Reading a nanobody's interface with a bacterial P-II protein

The starting design is a 119-residue nanobody that sits against a mostly helical face of its target, a bacterial nitrogen regulatory protein of the P-II family.

Target: MKRKLLTVITEQALERQLVQCIKAAGAHGYTITEARGEGQRGVRNADFDQGANIRVEVVCEANVAQQISEELHRRYFRDFAMVLYLSDVEVLRPEKF

Starting design: QVKLQESGGGLVQPGESLTLSCAVSVRLGSSDIAGWYRQAPGKQREMVASIDDEGHAIYLDSVKGRFTVSRDNTKNTVKLQMNSLKPEDTAIYYCNADFFRRNRIDEYWGQGTQVTVSS

Numbering runs sequentially along each chain and follows no antibody scheme. The binder's CDR1 and CDR2 lie against the target helix bearing Glu71, Arg74, Arg75 and Tyr76. CDR3 reaches from target Arg16 and Gln17 to Asp79 and Phe80, while the framework meets Arg16, Gln20 and Lys23. All structures and binding effects here are computed, and none has been tested experimentally. Each mutant is built on, and compared with, the working design, meaning the best so far.

1. Briefly, what does I58F do to binding? Prediction: it improves it. In CDR2, Ile58 rests on target Glu71 and Arg75. Phe58 leaves Arg75, keeps Glu71 and reaches Cys21, Ala24, Ala25 and Gln67, so the ring probably fills a largely nonpolar patch between two helices. Binder Asp61 gains a backbone hydrogen bond with Ala24, while binder Ser30 loses one to Arg78. I58F enters the working design.

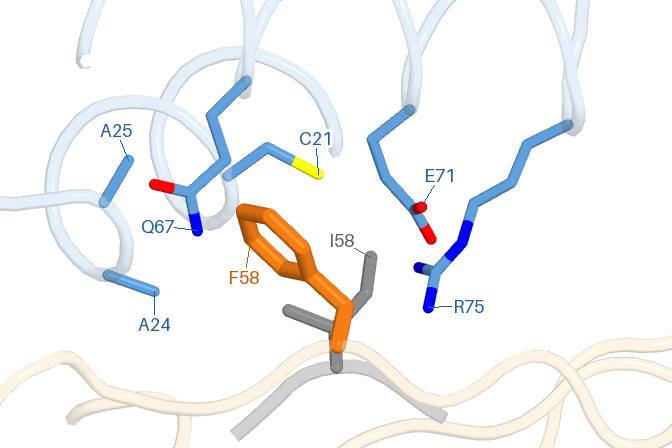
I58F beside target Cys21, Ala24 and Glu71, with the old side chain gray, the new one orange and target residues blue. Dashes in these pictures mark polar contacts in a single prediction; some don't hold up in repeat predictions, and the text doesn't count them.

2. Would the S30E, I105V mutant bind more weakly or more strongly? Prediction: probably neither; the two designs are roughly equal. In CDR1, Glu30 forms a salt bridge with target Arg78, which Ser30 only grazes. In CDR3, Val105 keeps Gln17 and Phe80 but loses Leu14, and binder Phe100 leaves Asp79. These changes may cancel, or each may matter little. Neither replacement is kept.

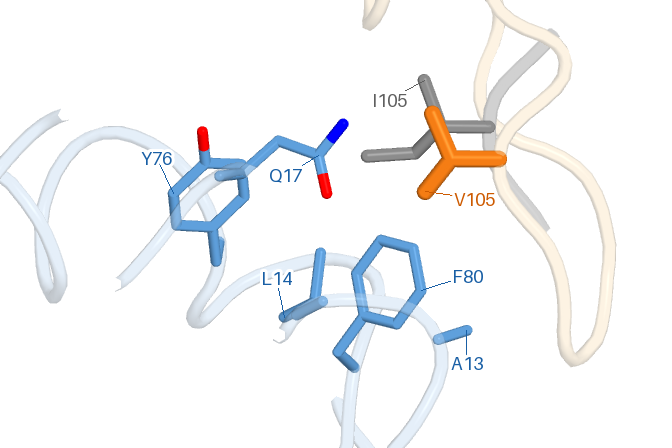
I105V beside target Leu14, Gln17 and Phe80.

3. Is I105V alone worth making for tighter binding? Prediction: probably not, as binding looks unchanged. One carbon shorter, valine keeps only target Gln17, giving up Leu14 and Phe80, and binder Phe100 again leaves Asp79. The trimming seems tolerated, which suggests that the Glu30 salt bridge adds little either. Ile105 stays.

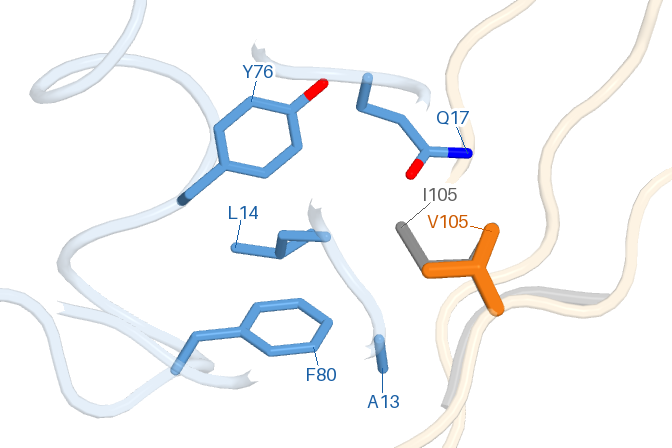
I105V with target Leu14, Gln17 and Phe80 nearby.

4. Does the F58I, E107D mutant lose affinity? Prediction: yes, affinity is lost. The pair removes the ring from target Cys21 and Ala24 and shortens the CDR3 acid that pairs with Arg16 and hydrogen-bonds to Gln17. No reliable pose emerges. Undoing I58F should cost something, and aspartate may reach Arg16 poorly, but neither is kept or tested separately here.

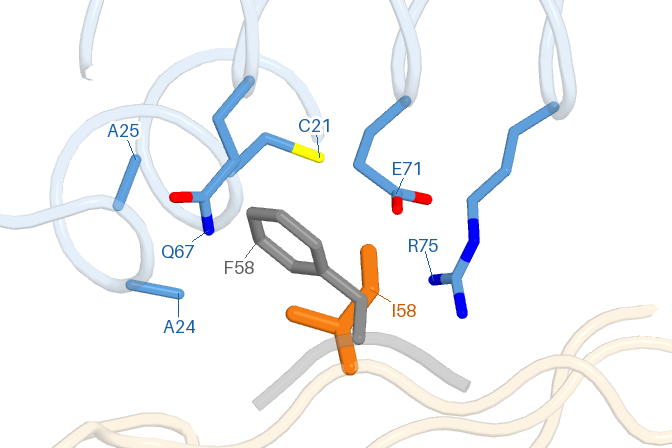
F58I beside target Cys21, Ala24 and Glu71.

5. Following S50T and D98E, how does the binder compare? Prediction: it binds better than the working design. In CDR2, Thr50 keeps serine's hydrogen bond to target Arg75 and adds packing, plausibly through its methyl group. In CDR3, the longer Glu98 trades Asp98's bonds with Arg16 and Gln17 for a hydrogen bond to Tyr76. Binder Phe100 gains Arg75 and Ile105 gains Tyr76, though Glu107 loses Gln17. Contacts thus gather around target Arg75 and Tyr76. Both replacements are carried forward and share the credit.

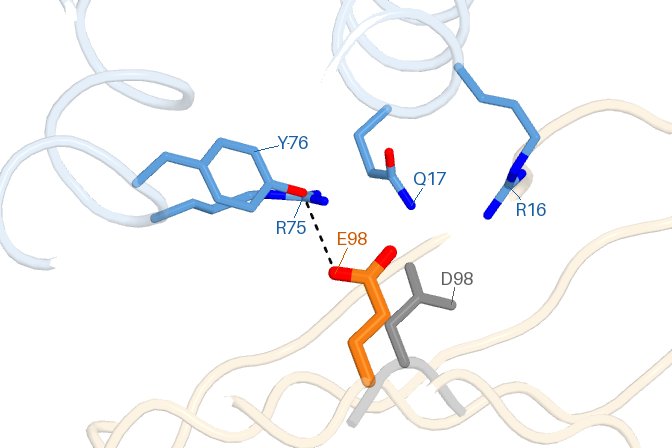
D98E among target Arg16, Gln17, Arg75 and Tyr76.

6. How would F58H with F100K change engagement with the target? Prediction: it weakens it greatly. Phe58 now lies on target Cys21, Gln67 and Glu71, and Phe100 on Arg75, Tyr76, Asp79 and Phe80. The mutant cannot be placed with confidence, perhaps because two hydrophobic contacts turn polar at once. Both phenylalanines stay.

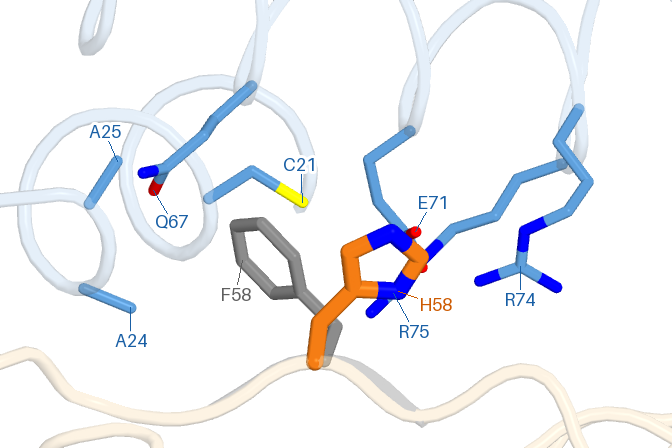
F58H, laid onto the earlier design's pose, beside target Cys21, Gln67 and Glu71.

7. In short, what do F58L and I105V do to binding? Prediction: they impair it severely. Leucine is hydrophobic but lacks the flat ring that meets target Cys21, Gln67 and Glu71, and the model finds no dependable pose. I105V is tolerated on an earlier background, so suspicion falls on F58L, although Ile105 now also touches Tyr76. Both are dropped.

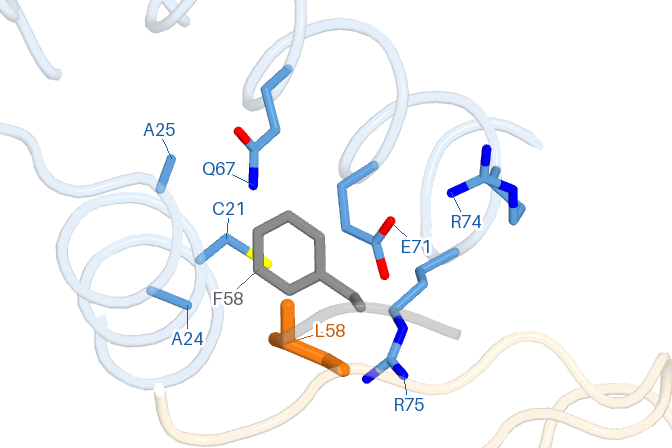
F58L beside target Cys21, Gln67 and Glu71.

8. Would the N103V mutant bind more weakly or more strongly? Prediction: more weakly, most likely. Asn103, in CDR3, brushes target Glu11, Asp79 and Phe80. Valine only skims Asn45 and Phe80, and binder Phe100 loses Arg75. A branched, nonpolar side chain may suit this acidic edge poorly or shift the loop. Asn103 stays.

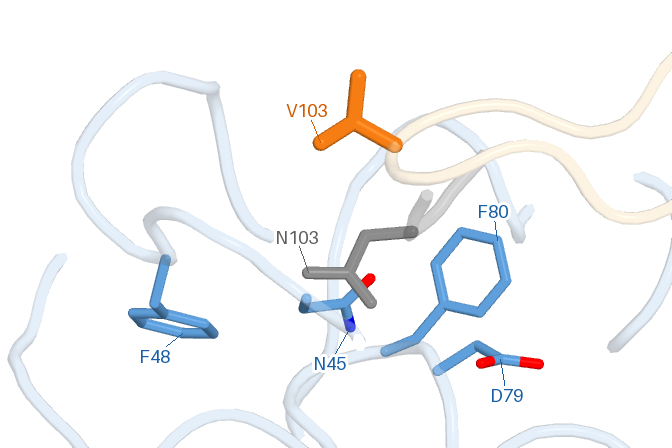
N103V near target Asn45, Asp79 and Phe80.

9. Is the I33P, I105N mutant worth making for tighter binding? Prediction: no, it probably binds far worse. Pro33 keeps isoleucine's contact with target Arg75 but may strain CDR1. Asn105 retains only Phe80, losing Leu14, Gln17 and Tyr76, and binder Phe100 leaves Arg75. An amide plausibly fits that hydrophobic patch worse than isoleucine or valine, though proline could share the blame. Neither is kept.

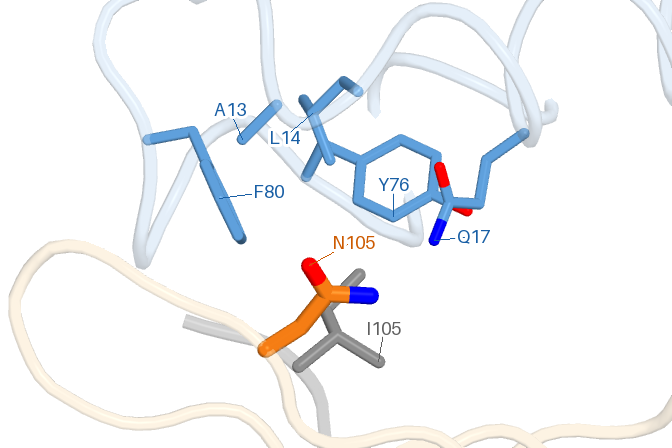
I105N beside target Leu14, Gln17, Tyr76 and Phe80.

10. Does the N103D mutant lose affinity? Prediction: no, affinity is about preserved. Aspartate still grazes target Glu11 and Phe80, though no longer Asp79. It matches asparagine in size and shape, and the contact may be too light for its charge to matter. The working design stands.

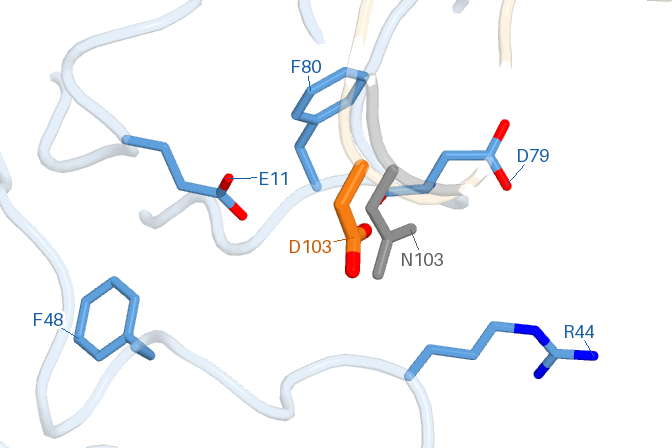
N103D near target Glu11, Asp79 and Phe80.

11. Following T50N and D52G, how does the binder compare? Prediction: it binds much worse. Asn50 loses threonine's hydrogen bond and packing with target Arg75 and merely brushes that helix. Position 52 hardly meets Arg74 before or after, though glycine could loosen CDR2. The lost hold on Arg75 is the more visible explanation. Both are discarded.

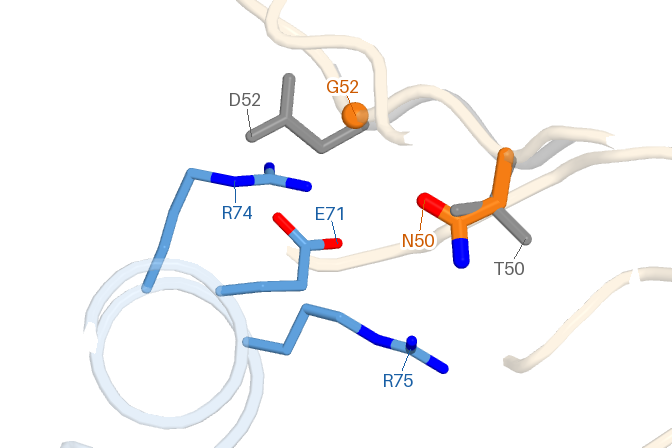
T50N and D52G beside target Glu71, Arg74 and Arg75.

12. How would R104Y with E107H change engagement? Prediction: it weakens it. In CDR3, Arg104 only grazes target Phe80, and tyrosine finds no lasting partner. His107 packs against and hydrogen-bonds to Gln17 but forfeits the Arg16 salt bridge, a likely cost. Binder Met47 also loses a backbone hydrogen bond to Gln20. Neither replacement goes forward.

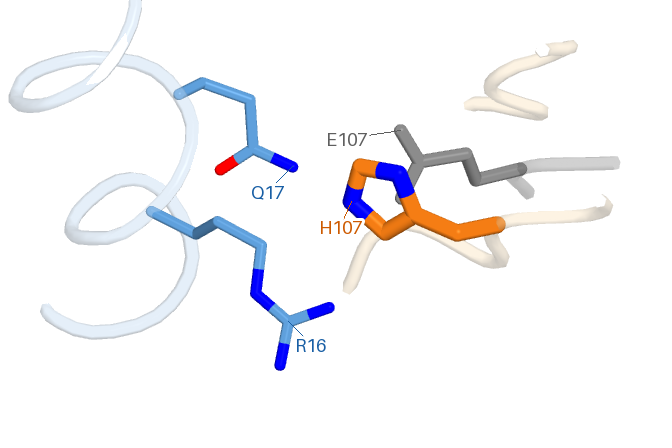
E107H beside target Arg16 and Gln17.

13. Briefly, what do F58L and Y59N do to binding? Prediction: they impair it sharply. No trustworthy pose remains. Tyr59, in CDR2, has only a glancing contact with target Ala24, whereas Phe58 sits on Cys21, Gln67 and Glu71. A second such result with leucine points to the missing ring, without isolating it. Both are dropped.

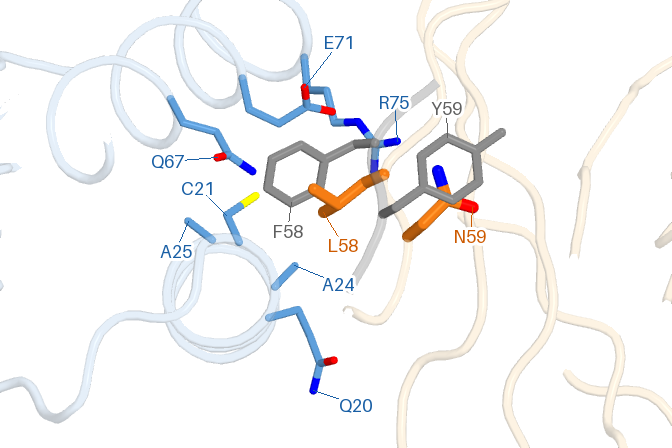
F58L and Y59N near target Cys21, Ala24 and Glu71.

14. Would the F58N, F100E mutant bind more weakly or more strongly? Prediction: far more weakly, most likely. Two rings give way to polar groups, and the model settles on no pose. Asparagine offers target Cys21 little hydrophobic surface, while glutamate could be repelled by Asp79. The working design is unchanged.

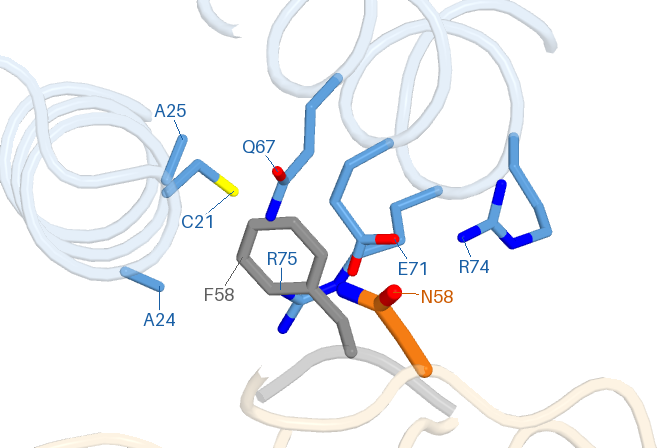
F58N beside target Cys21, Gln67 and Glu71.

15. Is the I33A, E107N mutant worth making for tighter binding? Prediction: no, it probably binds worse. Ala33 still touches target Arg75, but neutral Asn107 loses the Arg16 salt bridge and only skims Arg16 and Gln17. Binder Glu98 gains a salt bridge with Arg75, apparently too little to compensate. Neither replacement is kept.

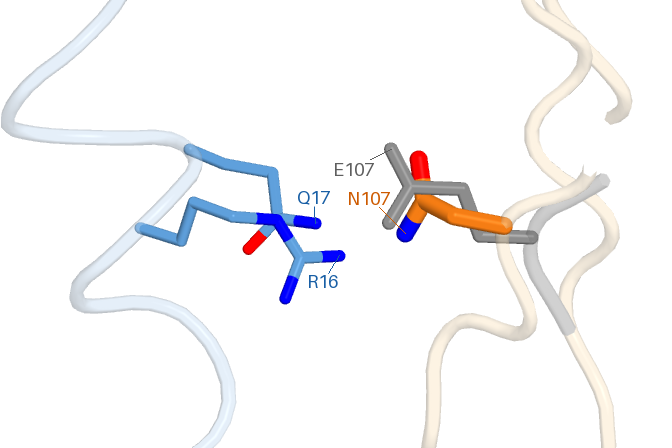
E107N beside target Arg16 and Gln17.

16. Does the E98I, F100W mutant lose affinity? Prediction: yes, a great deal. Isoleucine cannot make Glu98's hydrogen bond to target Tyr76, and tryptophan may crowd the space Phe100 occupies against Arg75, Tyr76, Asp79 and Phe80. With no reliable pose, both explanations remain conjecture. The pair is set aside.

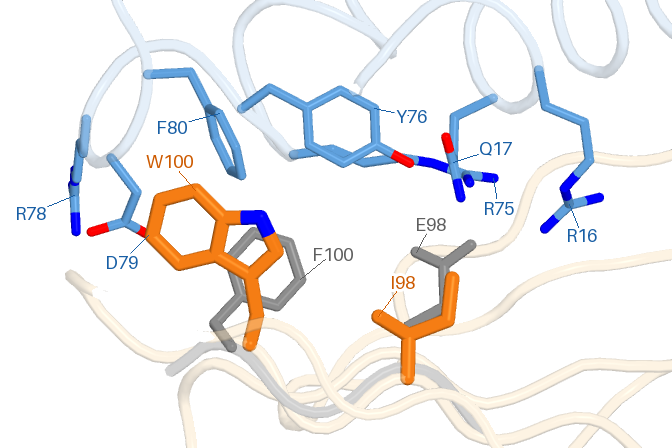
F100W and E98I, laid onto the earlier design's pose, near target Arg75, Tyr76 and Phe80.

17. Following D52R and N103F, how does the binder compare? Prediction: it binds far worse. Arg52 barely reaches target Arg74, like the aspartate before it, but brings a positive charge near a basic helix. Phe103 leaves Glu11, Asp79 and Phe80 for target Ala46. Binder Thr50 and Phe100 both stop packing against Arg75, suggesting a wider disturbance. Both replacements are discarded.

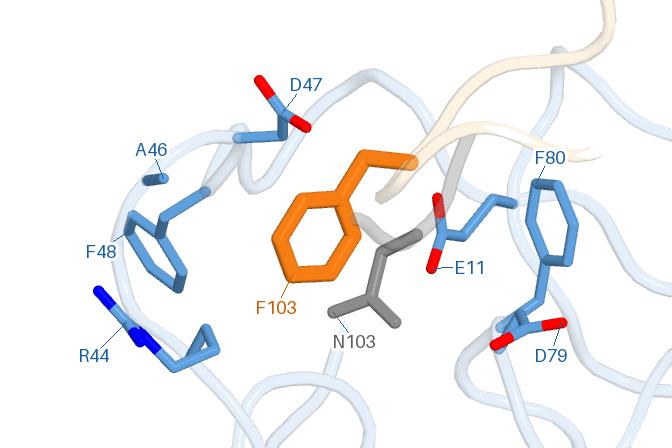
N103F among target Glu11, Ala46, Asp79 and Phe80.

18. How would F100I with N103S change engagement? Prediction: it strengthens it. Ile100 keeps target Tyr76 and Asp79 while giving up Arg75 and Phe80. Where asparagine only brushes the surface, Ser103 hydrogen-bonds to Glu11 and pairs backbone to backbone with Asp79. The smaller side chains may let CDR3 settle closer, though neither is tested alone. Both join the working design.

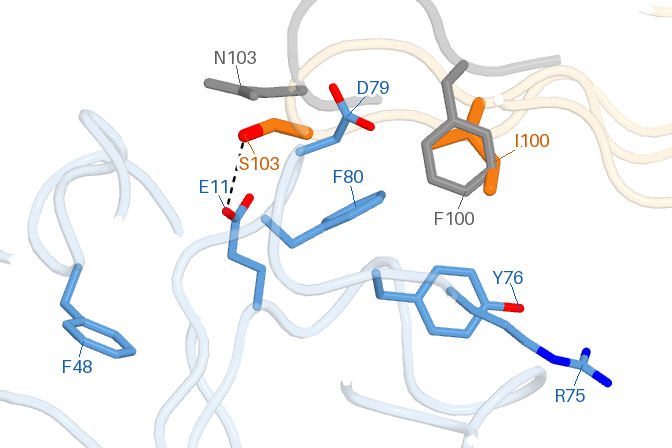
F100I and N103S beside target Glu11, Tyr76 and Asp79.

19. In short, what do F58W and R101Y do to binding? Prediction: they impair it greatly. Trp58 keeps target Cys21 and Glu71, loses Gln67 and adds Ala24, Ala25 and Arg75. CDR3 position 101 grazes Asp79 and Phe80 either way. Binder Ser31 gains a hydrogen bond to Arg78, but binder Leu60 and Asp61 both lose Ala24, so the larger ring may pry the framework away. Neither is kept.

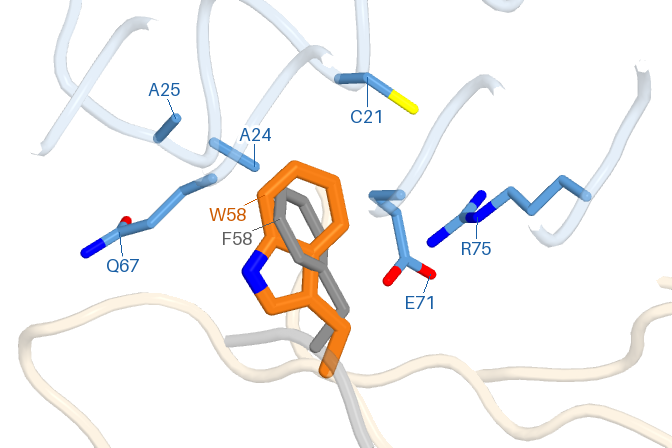
F58W beside target Cys21, Ala24, Glu71 and Arg75.

The best design is mutant 18, carrying S50T, I58F, D98E, F100I and N103S. It is predicted to bind far better than the starting design, with a confidently modelled interface.

Final design: QVKLQESGGGLVQPGESLTLSCAVSVRLGSSDIAGWYRQAPGKQREMVATIDDEGHAFYLDSVKGRFTVSRDNTKNTVKLQMNSLKPEDTAIYYCNAEFIRRSRIDEYWGQGTQVTVSS

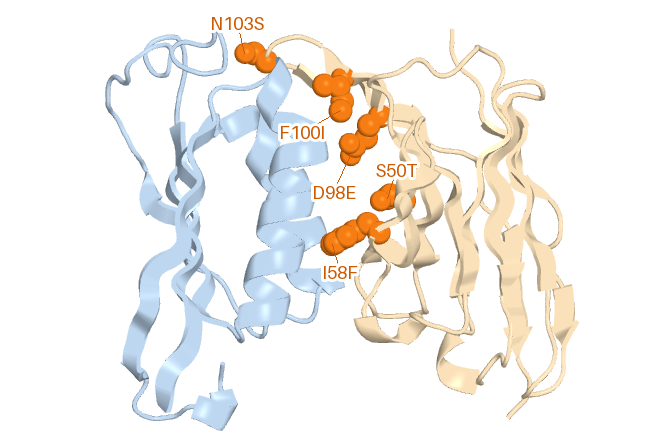
The final complex, with the target pale blue, the binder pale orange and side chains that differ from the start as orange spheres.

What does this target want? In CDR2, the predictions favor phenylalanine at 58, against target Cys21, Gln67 and Glu71, and a small hydroxyl side chain at 50 for Arg75. Binder Ile33 also rests on Arg75 and His56 on Arg74, while framework Tyr37, Met47, Leu60 and Asp61 cover the stretch from target Gln20 to Ala24.

In CDR3, they favor glutamate at 98 for target Tyr76 and at 107 for Arg16, moderately sized hydrophobic residues at 100 and 105 around Tyr76, and a small polar residue at 103 facing Glu11 and Asp79. They weigh against smaller, larger or polar substitutes for Phe58, charge or extra bulk at 100, hydrophobic residues at 103, and losing the hydrogen bond to Arg75 or the salt bridge with Arg16. Most of these preferences come from paired replacements; only the gain from I58F and the loss from N103V are isolated.